# Substitutions in an antibody Fv directed at a Bacillus group-specific protein

The target is a group-specific protein from Bacillus.

Target sequence: MTNKVKIVTHSGGVLEVKLEDGKLIDFIQWIEQESSSVFPISVNDKKTIYLTSVSVELFSVDKEEK

Starting Fv, with heavy (HC) and light (LC) chains each numbered sequentially: VH: EVQLVESGGGLVQPGGSLRLSCAASGFTFSINIMNWVRQAPGKGLEWVGQIFIKLLNYTTHYAESVKGRFTISRDDSKNSLYLQMNSLKTEDTAVYYCARRPGLFDKERNYWGQGTTVTVSS VL: DIVMTQTPLSLSVTPGQPASISCKSSQSVQDINGVTYLNWVLQKPGQSPQRLIYEVSKRASGVPDRFSGSGSGTDFTLKISRVEAEDVGVYYCMQDRDGMTFGQGTKLEIK

A model of the two together, with the target as the first chain:
Amino acid sequence: MTNKVKIVTHSGGVLEVKLEDGKLIDFIQWIEQESSSVFPISVNDKKTIYLTSVSVELFSVDKEEK
Amino acid sequence: EVQLVESGGGLVQPGGSLRLSCAASGFTFSINIMNWVRQAPGKGLEWVGQIFIKLLNYTTHYAESVKGRFTISRDDSKNSLYLQMNSLKTEDTAVYYCARRPGLFDKERNYWGQGTTVTVSS
Amino acid sequence: DIVMTQTPLSLSVTPGQPASISCKSSQSVQDINGVTYLNWVLQKPGQSPQRLIYEVSKRASGVPDRFSGSGSGTDFTLKISRVEAEDVGVYYCMQDRDGMTFGQGTKLEIK
């Protein structure tokens, strides 16, 4: 299943990405653990977004079906 | 330290019911996808089903061989996973393992319990 | 369901020699974010299963570097560069993109 995820940073930046269930669970666990590592999200073959856990203020999930 | 302890196994007649439990500790249970996996005597590992987290509405998925007969549930306040098995068949005889789905940053090798034995026979 | 198919189902190997196990998935185990959910699991005699390899080629904590994983698409391989006595057991490939489904297992024995 693919989920639309909206991520809001403390600076007010907004990121909208699609995460499959497995990657979404990885993201939730990464936030809960307050990991110091960056979280990679591959947008396409040439672009990867890297998040820091401290920068994420909130996120929302809109469930999608394939 | 991560621990998963299965219980509730035993001997039951065909057509009977049994409820397995799995007590979890050492990790945040409520944000982990949990699985049941079984192993019949002398056979390989066979996935039984999984249950998602609250954010994903506790959605469950099952192997075709157990659909309609088995139900997975969880109680996040008790760090517990359950498997309700109904209409049991001799083919359901196995060791049943509770297993969490490891995440991206989880390098642990130990994400399985020790197993509980279910024997279905006349 | 994603079906995992392993070959061979049995290996008998002289200590110190290499071993290779193949795994094929019935469909892609790579998600839209580029993560490939292909794992190798070892069950030693009388023990619970344990993880060896995740994300195709990453070794779990404490796994010796003689174990390596590779592959892409639907075809994956586990290699043991030099088999040791402690490596005996049953090796499973497993995907956890959709459910958690296993190959049939490959029994590794020392001859």

All structures and effects come from computational modelling and scoring of the interface, not from experiment.

## 1. HC L55M + HC R101L

HC L55M + HC R101L scores level with the starting Fv, which remains the working design. In CDR-H2, Met55 keeps leucine's contact with target Ile28 and reaches Phe59, but loses a backbone hydrogen bond to target Lys63. In CDR-H3, Arg101 only grazes the target and Leu101 makes no lasting contact, so little appears to be lost there.

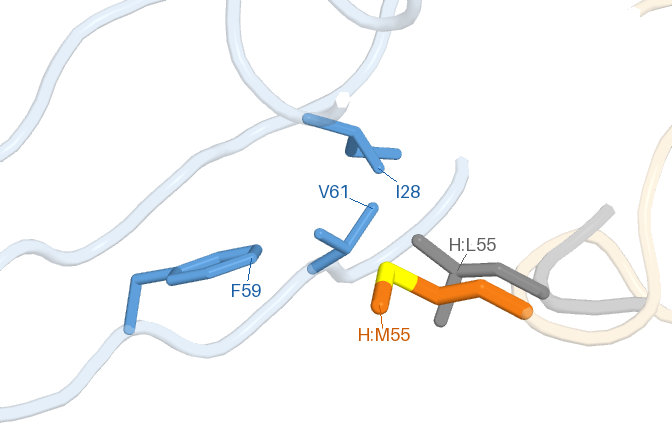
HC L55M beside target Ile28, Phe59 and Val61, with the old side chain gray, the new one orange and target residues blue. Throughout, dashed lines are the polar contacts of just the one model drawn; the description keeps to bonds found in a majority of the models.

## 2. HC N32Y + HC L104P

HC N32Y + HC L104P is predicted to be neutral. In CDR-H1, Asn32 hydrogen-bonds to target Gln29, whereas Tyr32 rests against it and bonds to Gln33. In CDR-H3, proline, which has no amide hydrogen, loses the backbone bond to target Asp26 and trades contact with Phe39 for Gln29. Gains and losses may cancel.

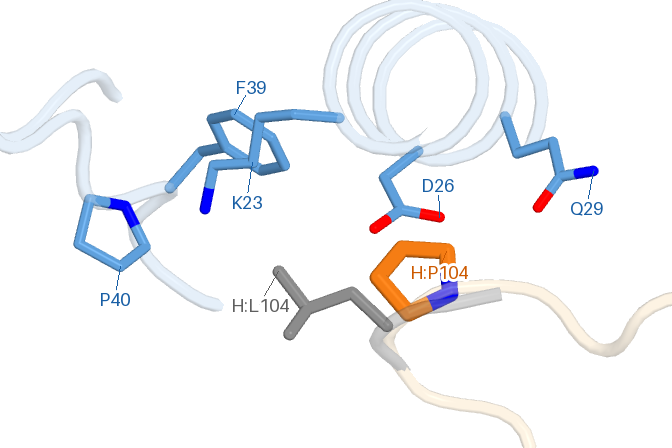
HC L104P near target Asp26, Gln29 and Phe39.

## 3. LC R97S

LC R97S ranks lower than the working design. Arg97 in CDR-L3 forms a salt bridge with target Glu20, and the serine variant cannot be placed reliably on the target. Serine is probably too short to engage this carboxylate.

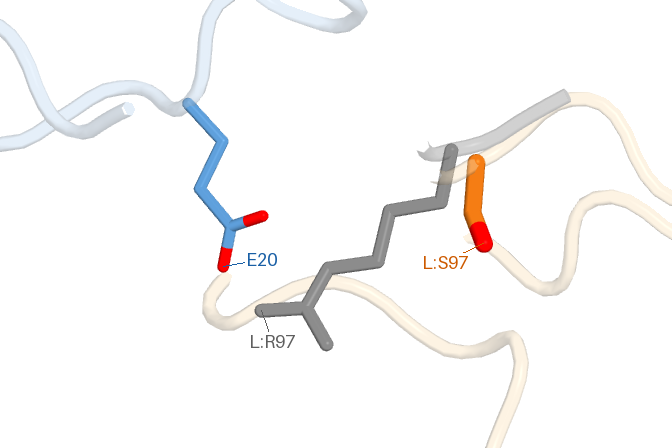
LC R97S and target Glu20.

## 4. HC I53D

Computed binding goes down with HC I53D. Ile53 in CDR-H2 lies against Ile25 on a target helix. The variant's binding geometry is uncertain, but putting a charge against this nonpolar side chain plausibly carries a desolvation cost.

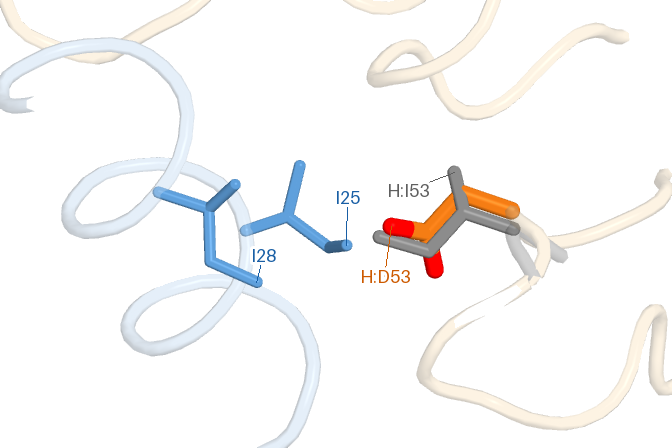
HC I53D beside target Ile25 and Ile28.

## 5. LC D31A

LC D31A leaves predicted affinity essentially unchanged. Alanine removes a CDR-L1 negative charge close to target Glu20, along with most of that contact. LC Asn33 and Tyr37 gain hydrogen bonds, while LC Ile32 loses touch with target Lys18. Reduced packing may offset any relief from repulsion.

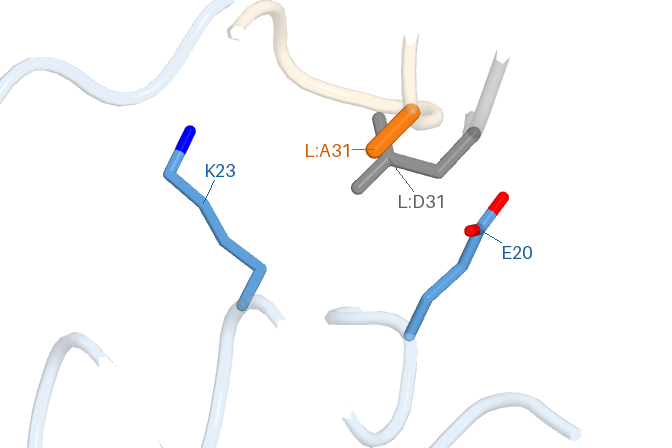
LC D31A near target Glu20 and Lys23.

## 6. HC L55I

HC L55I ranks alongside the working design. Isoleucine preserves the contact with target Ile28 but not the backbone hydrogen bond to Lys63. Together with step 1, this suggests that the bond is dispensable and that similarly sized hydrophobic residues serve equally well.

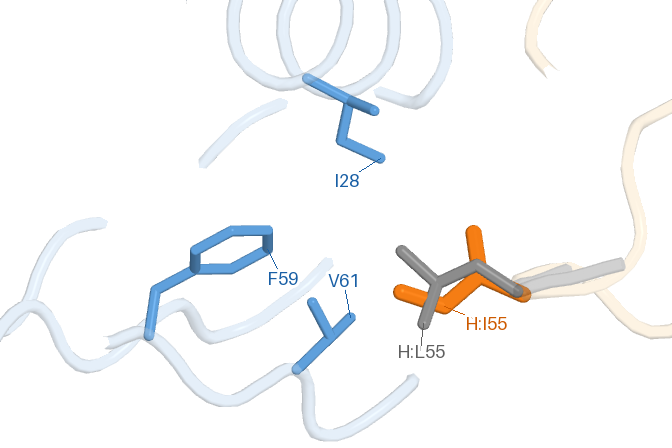
HC L55I with target Ile28, Phe59 and Val61.

## 7. LC Y37D

The predicted effect of LC Y37D is neutral. Tyr37 in CDR-L1 hydrogen-bonds to the backbone of target Lys23, whereas the shorter aspartate has no persistent partner. LC Asn33 also loses contact with target Leu19. Neither interaction seems essential in this background.

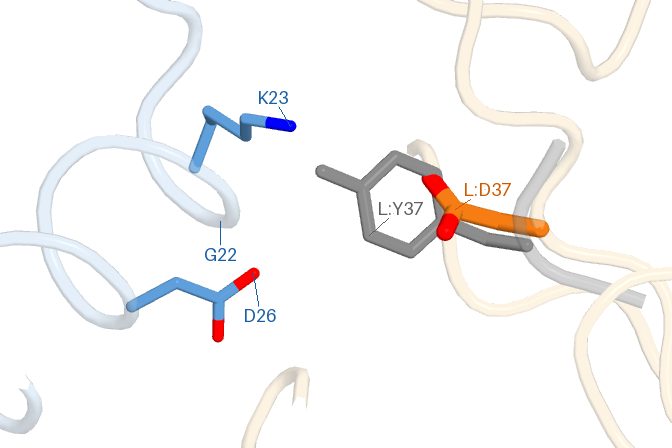
LC Y37D near target Gly22, Lys23 and Asp26.

## 8. LC N33Q

LC N33Q scores above the working design and is carried forward. Like asparagine, Gln33 in CDR-L1 bonds to the backbone of target Lys18 and touches Leu19 and Lys23. It adds packing against target Ser42 and hydrogen bonds to Lys23 and the Ser42 backbone. The extra methylene apparently lets the amide bridge two strands of the target.

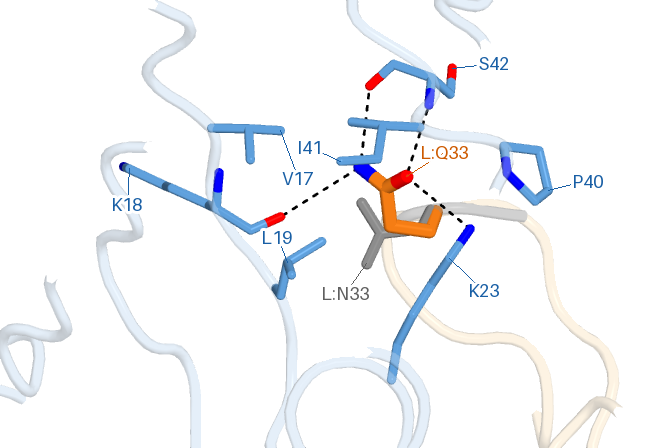
LC N33Q among target Lys18, Leu19, Lys23 and Ser42.

## 9. HC L104P + LC I32L

HC L104P + LC I32L is predicted to be deleterious. HC Pro104 gives up the backbone bond to target Asp26 and the contact with Phe39. LC Leu32 holds target Glu20 but loses Lys18, and neighbouring LC Gln33 loses its bond to target Lys23. Since proline is tolerated in step 2, a disturbed CDR-L1 is a plausible cause, although neither substitution is isolated.

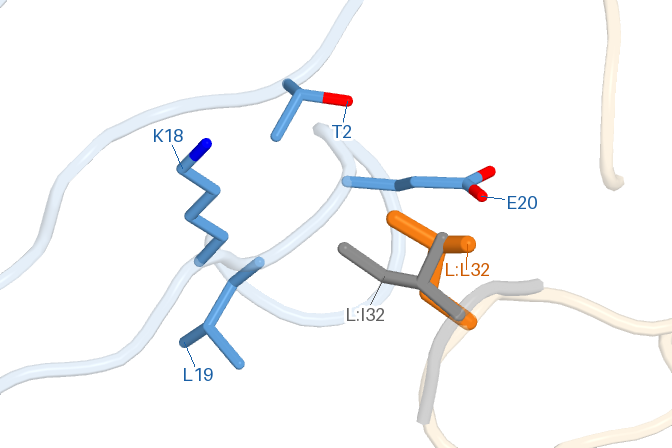
LC I32L beside target Lys18, Leu19 and Glu20.

## 10. HC L56V + LC Q33L

Predicted affinity is far lower with HC L56V + LC Q33L. No dependable model of the complex results, so interpretation rests on the original contacts. HC Leu56 touches target Asp21 and Ile25, which valine may struggle to reach, and leucine cannot reproduce the side-chain hydrogen bonds of LC Gln33. Either loss could contribute.

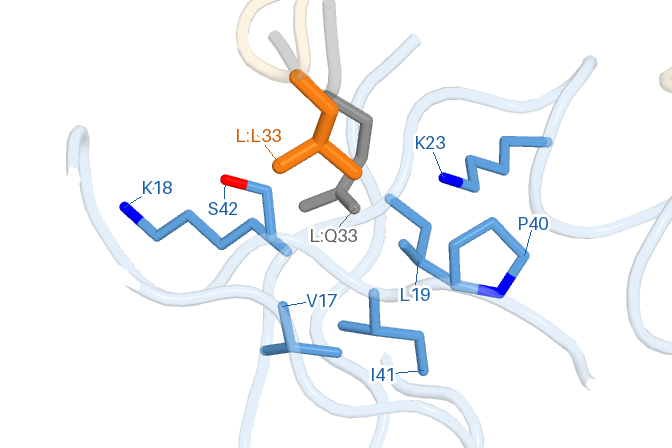
LC Q33L, overlaid on the earlier design's pose, with target Lys18, Leu19, Lys23 and Ser42.

## 11. HC T28N + LC D98E

Computed binding holds steady with HC T28N + LC D98E. Both threonine and asparagine at HC position 28 merely brush target Glu32, and neither acid at LC position 98 engages the target consistently. Both sites appear peripheral.

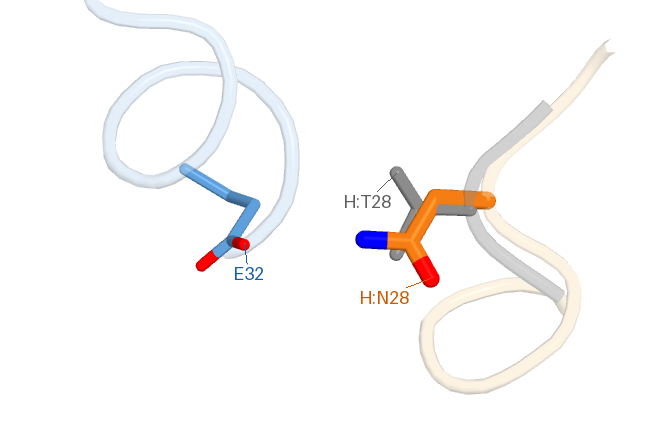
HC T28N and target Glu32.

## 12. HC N57D + LC D31R

HC N57D + LC D31R scores far below the working design. HC Asn57 makes only marginal contact with target Lys63, and LC Asp31 sits near target Glu20. Both new charges look complementary, yet the variant has no well-defined placement. The contacts do not explain the drop.

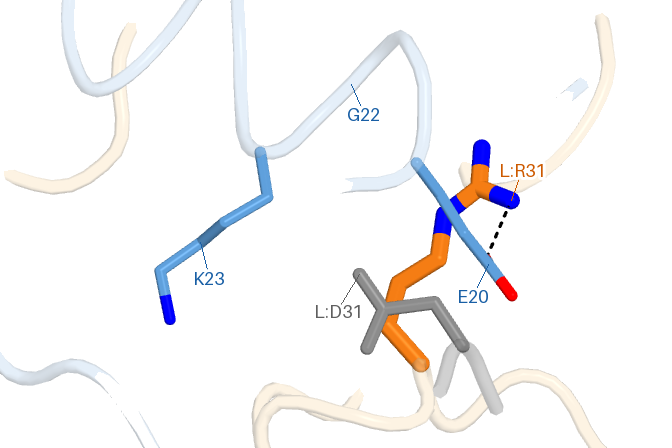
LC D31R near target Glu20, Gly22 and Lys23.

## 13. HC F52A + LC Q33N

The HC F52A + LC Q33N variant ranks lower. Alanine removes the CDR-H2 ring that lies against target Asp21. Restoring LC Asn33 forfeits the interactions with target Ser42 and the hydrogen bond to Lys23. This reversal of step 8 could suffice, leaving the cost of HC F52A unknown.

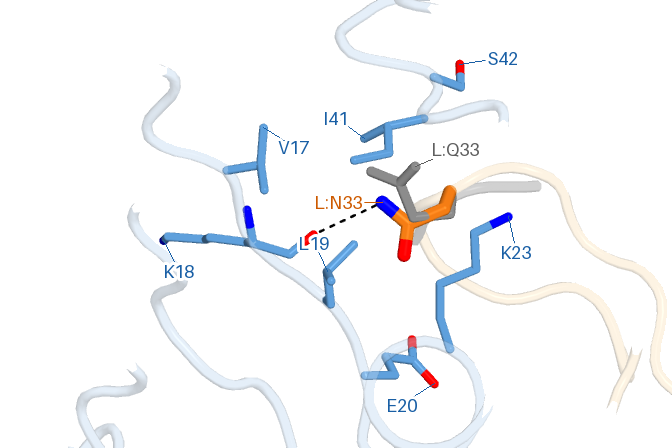
LC Q33N among target Lys18, Leu19, Lys23 and Ser42.

## 14. LC D96H

LC D96H is predicted to be beneficial and joins the working design. Neither residue at this CDR-L3 position makes sustained contact with the target. Elsewhere, HC Arg101 gains packing against target Gly22, while HC Phe105 loses target Ser37. The effect is presumably indirect, perhaps through a repositioning of CDR-H3.

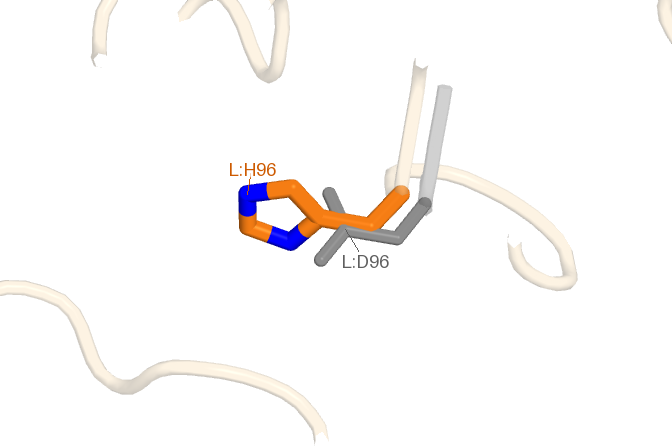
LC D96H, with no target residue close enough to draw.

## 15. HC L56W + HC L104P

Computed binding goes up with HC L56W + HC L104P, and both substitutions are retained. HC Trp56 keeps leucine's contacts with target Asp21 and Ile25, extends to Met1, Leu24 and Lys63, and hydrogen-bonds to Asp21. An indole suits this mixed surface, offering a broad nonpolar face and a hydrogen-bond donor.

HC Pro104 again loses the bond to target Asp26 and the Phe39 contact. HC Arg101 gains contact with target Ile25, and HC Leu55 leaves target Ile28. The contacts point toward tryptophan, but no variant separates its effect from proline's.

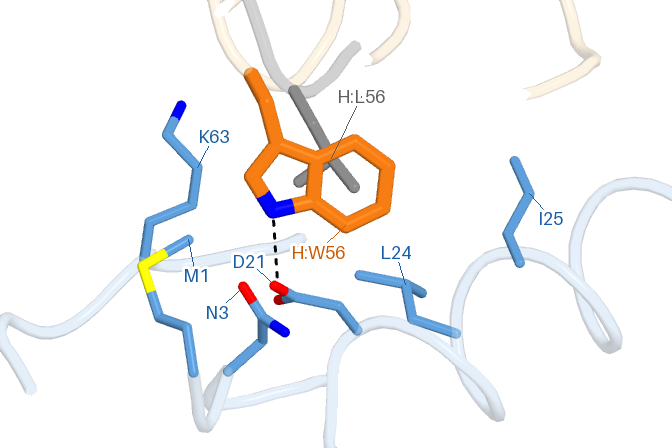
HC L56W among target Met1, Asp21, Leu24, Ile25 and Lys63.

## 16. HC F52H

HC F52H scores about the same as the working design and is not kept. Histidine meets target Asp21 as phenylalanine does, suggesting that either ring suffices. HC Trp56 picks up target Asn3, while HC Arg101 loses target Ile25.

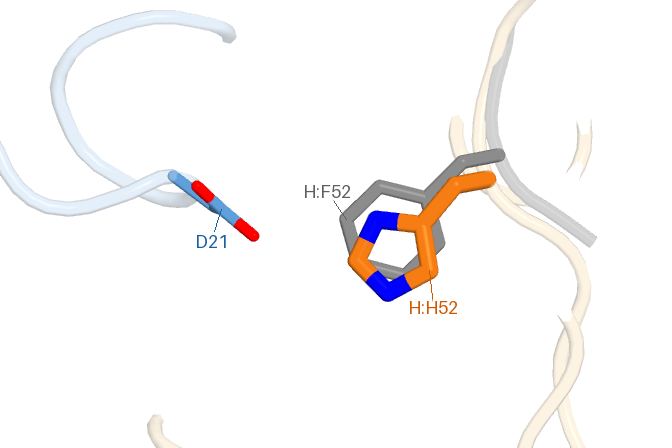
HC F52H and target Asp21.

## 17. HC P102R + LC D31H

HC P102R + LC D31H is predicted to be strongly deleterious. HC Pro102 scarcely reaches target Asp26, LC Asp31 lies against target Glu20, and the variant cannot be positioned with confidence. Replacing proline may reshape CDR-H3, or a bulkier residue at LC position 31 may fit poorly, which would also agree with steps 5 and 12. These possibilities remain unresolved.

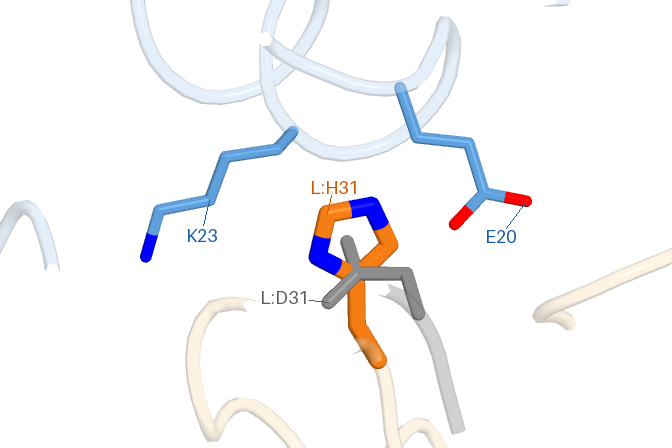
LC D31H near target Glu20 and Lys23.

## 18. HC L55M + LC R97Y

HC L55M + LC R97Y is predicted to be neutral and is not retained. HC Met55 exchanges contacts with target Leu24 and Val61 for Ile28, keeping the backbone bond to Lys63. LC Tyr97 replaces the salt bridge to target Glu20 with a hydrogen bond and packing. Set against step 3, this suggests that reaching the glutamate matters more than carrying a positive charge.

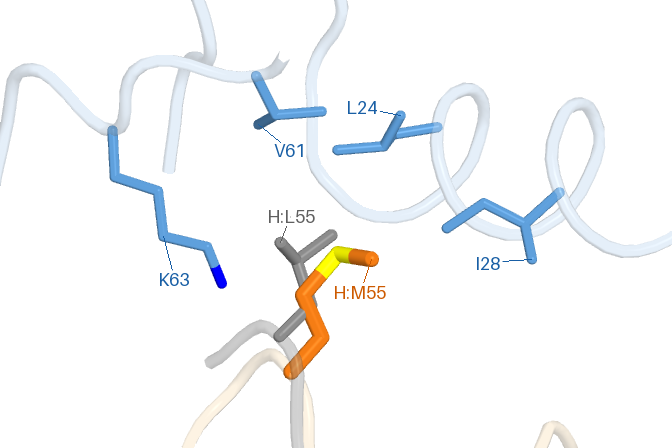
HC L55M with target Leu24, Ile28, Val61 and Lys63.

## Final design and target preferences

The best design carries HC L56W + HC L104P + LC N33Q + LC D96H. It ranks far higher than the start, and its interface is modelled with confidence.

Final sequence: VH: EVQLVESGGGLVQPGGSLRLSCAASGFTFSINIMNWVRQAPGKGLEWVGQIFIKLWNYTTHYAESVKGRFTISRDDSKNSLYLQMNSLKTEDTAVYYCARRPGPFDKERNYWGQGTTVTVSS VL: DIVMTQTPLSLSVTPGQPASISCKSSQSVQDIQGVTYLNWVLQKPGQSPQRLIYEVSKRASGVPDRFSGSGSGTDFTLKISRVEAEDVGVYYCMQHRDGMTFGQGTKLEIK

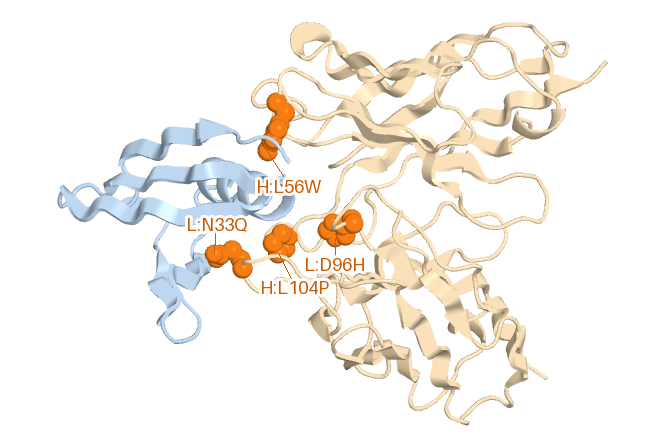
The final complex, with the target pale blue, the binder pale orange and side chains that differ from the start as orange spheres.

On the target's helical face, the predictions favor nonpolar and aromatic residues in CDR-H2: HC Ile53 against target Ile25, a ring at HC position 52 against target Asp21, and HC Trp56 spanning both. HC position 55 accepts leucine, isoleucine or methionine. HC Ile31 and Asn32 engage target Gln29, HC Arg101 pairs with target Asp26, and HC Phe105 covers target Trp30 and Phe39, although none of these is tested alone.

In the light chain, the predictions favor a long polar amide at position 33 to reach target Lys23 and Ser42, and a long hydrogen-bond donor at position 97 for target Glu20. Histidine is preferred to aspartate at LC position 96, outside the direct contacts.

They disfavor an acid at HC position 53 and a short side chain at LC position 97. Arginine or histidine at LC position 31 and leucine at LC position 32 or 33 also warrant caution, though that evidence comes only from paired substitutions. Placing opposite charges near each other does not by itself ensure higher predicted affinity.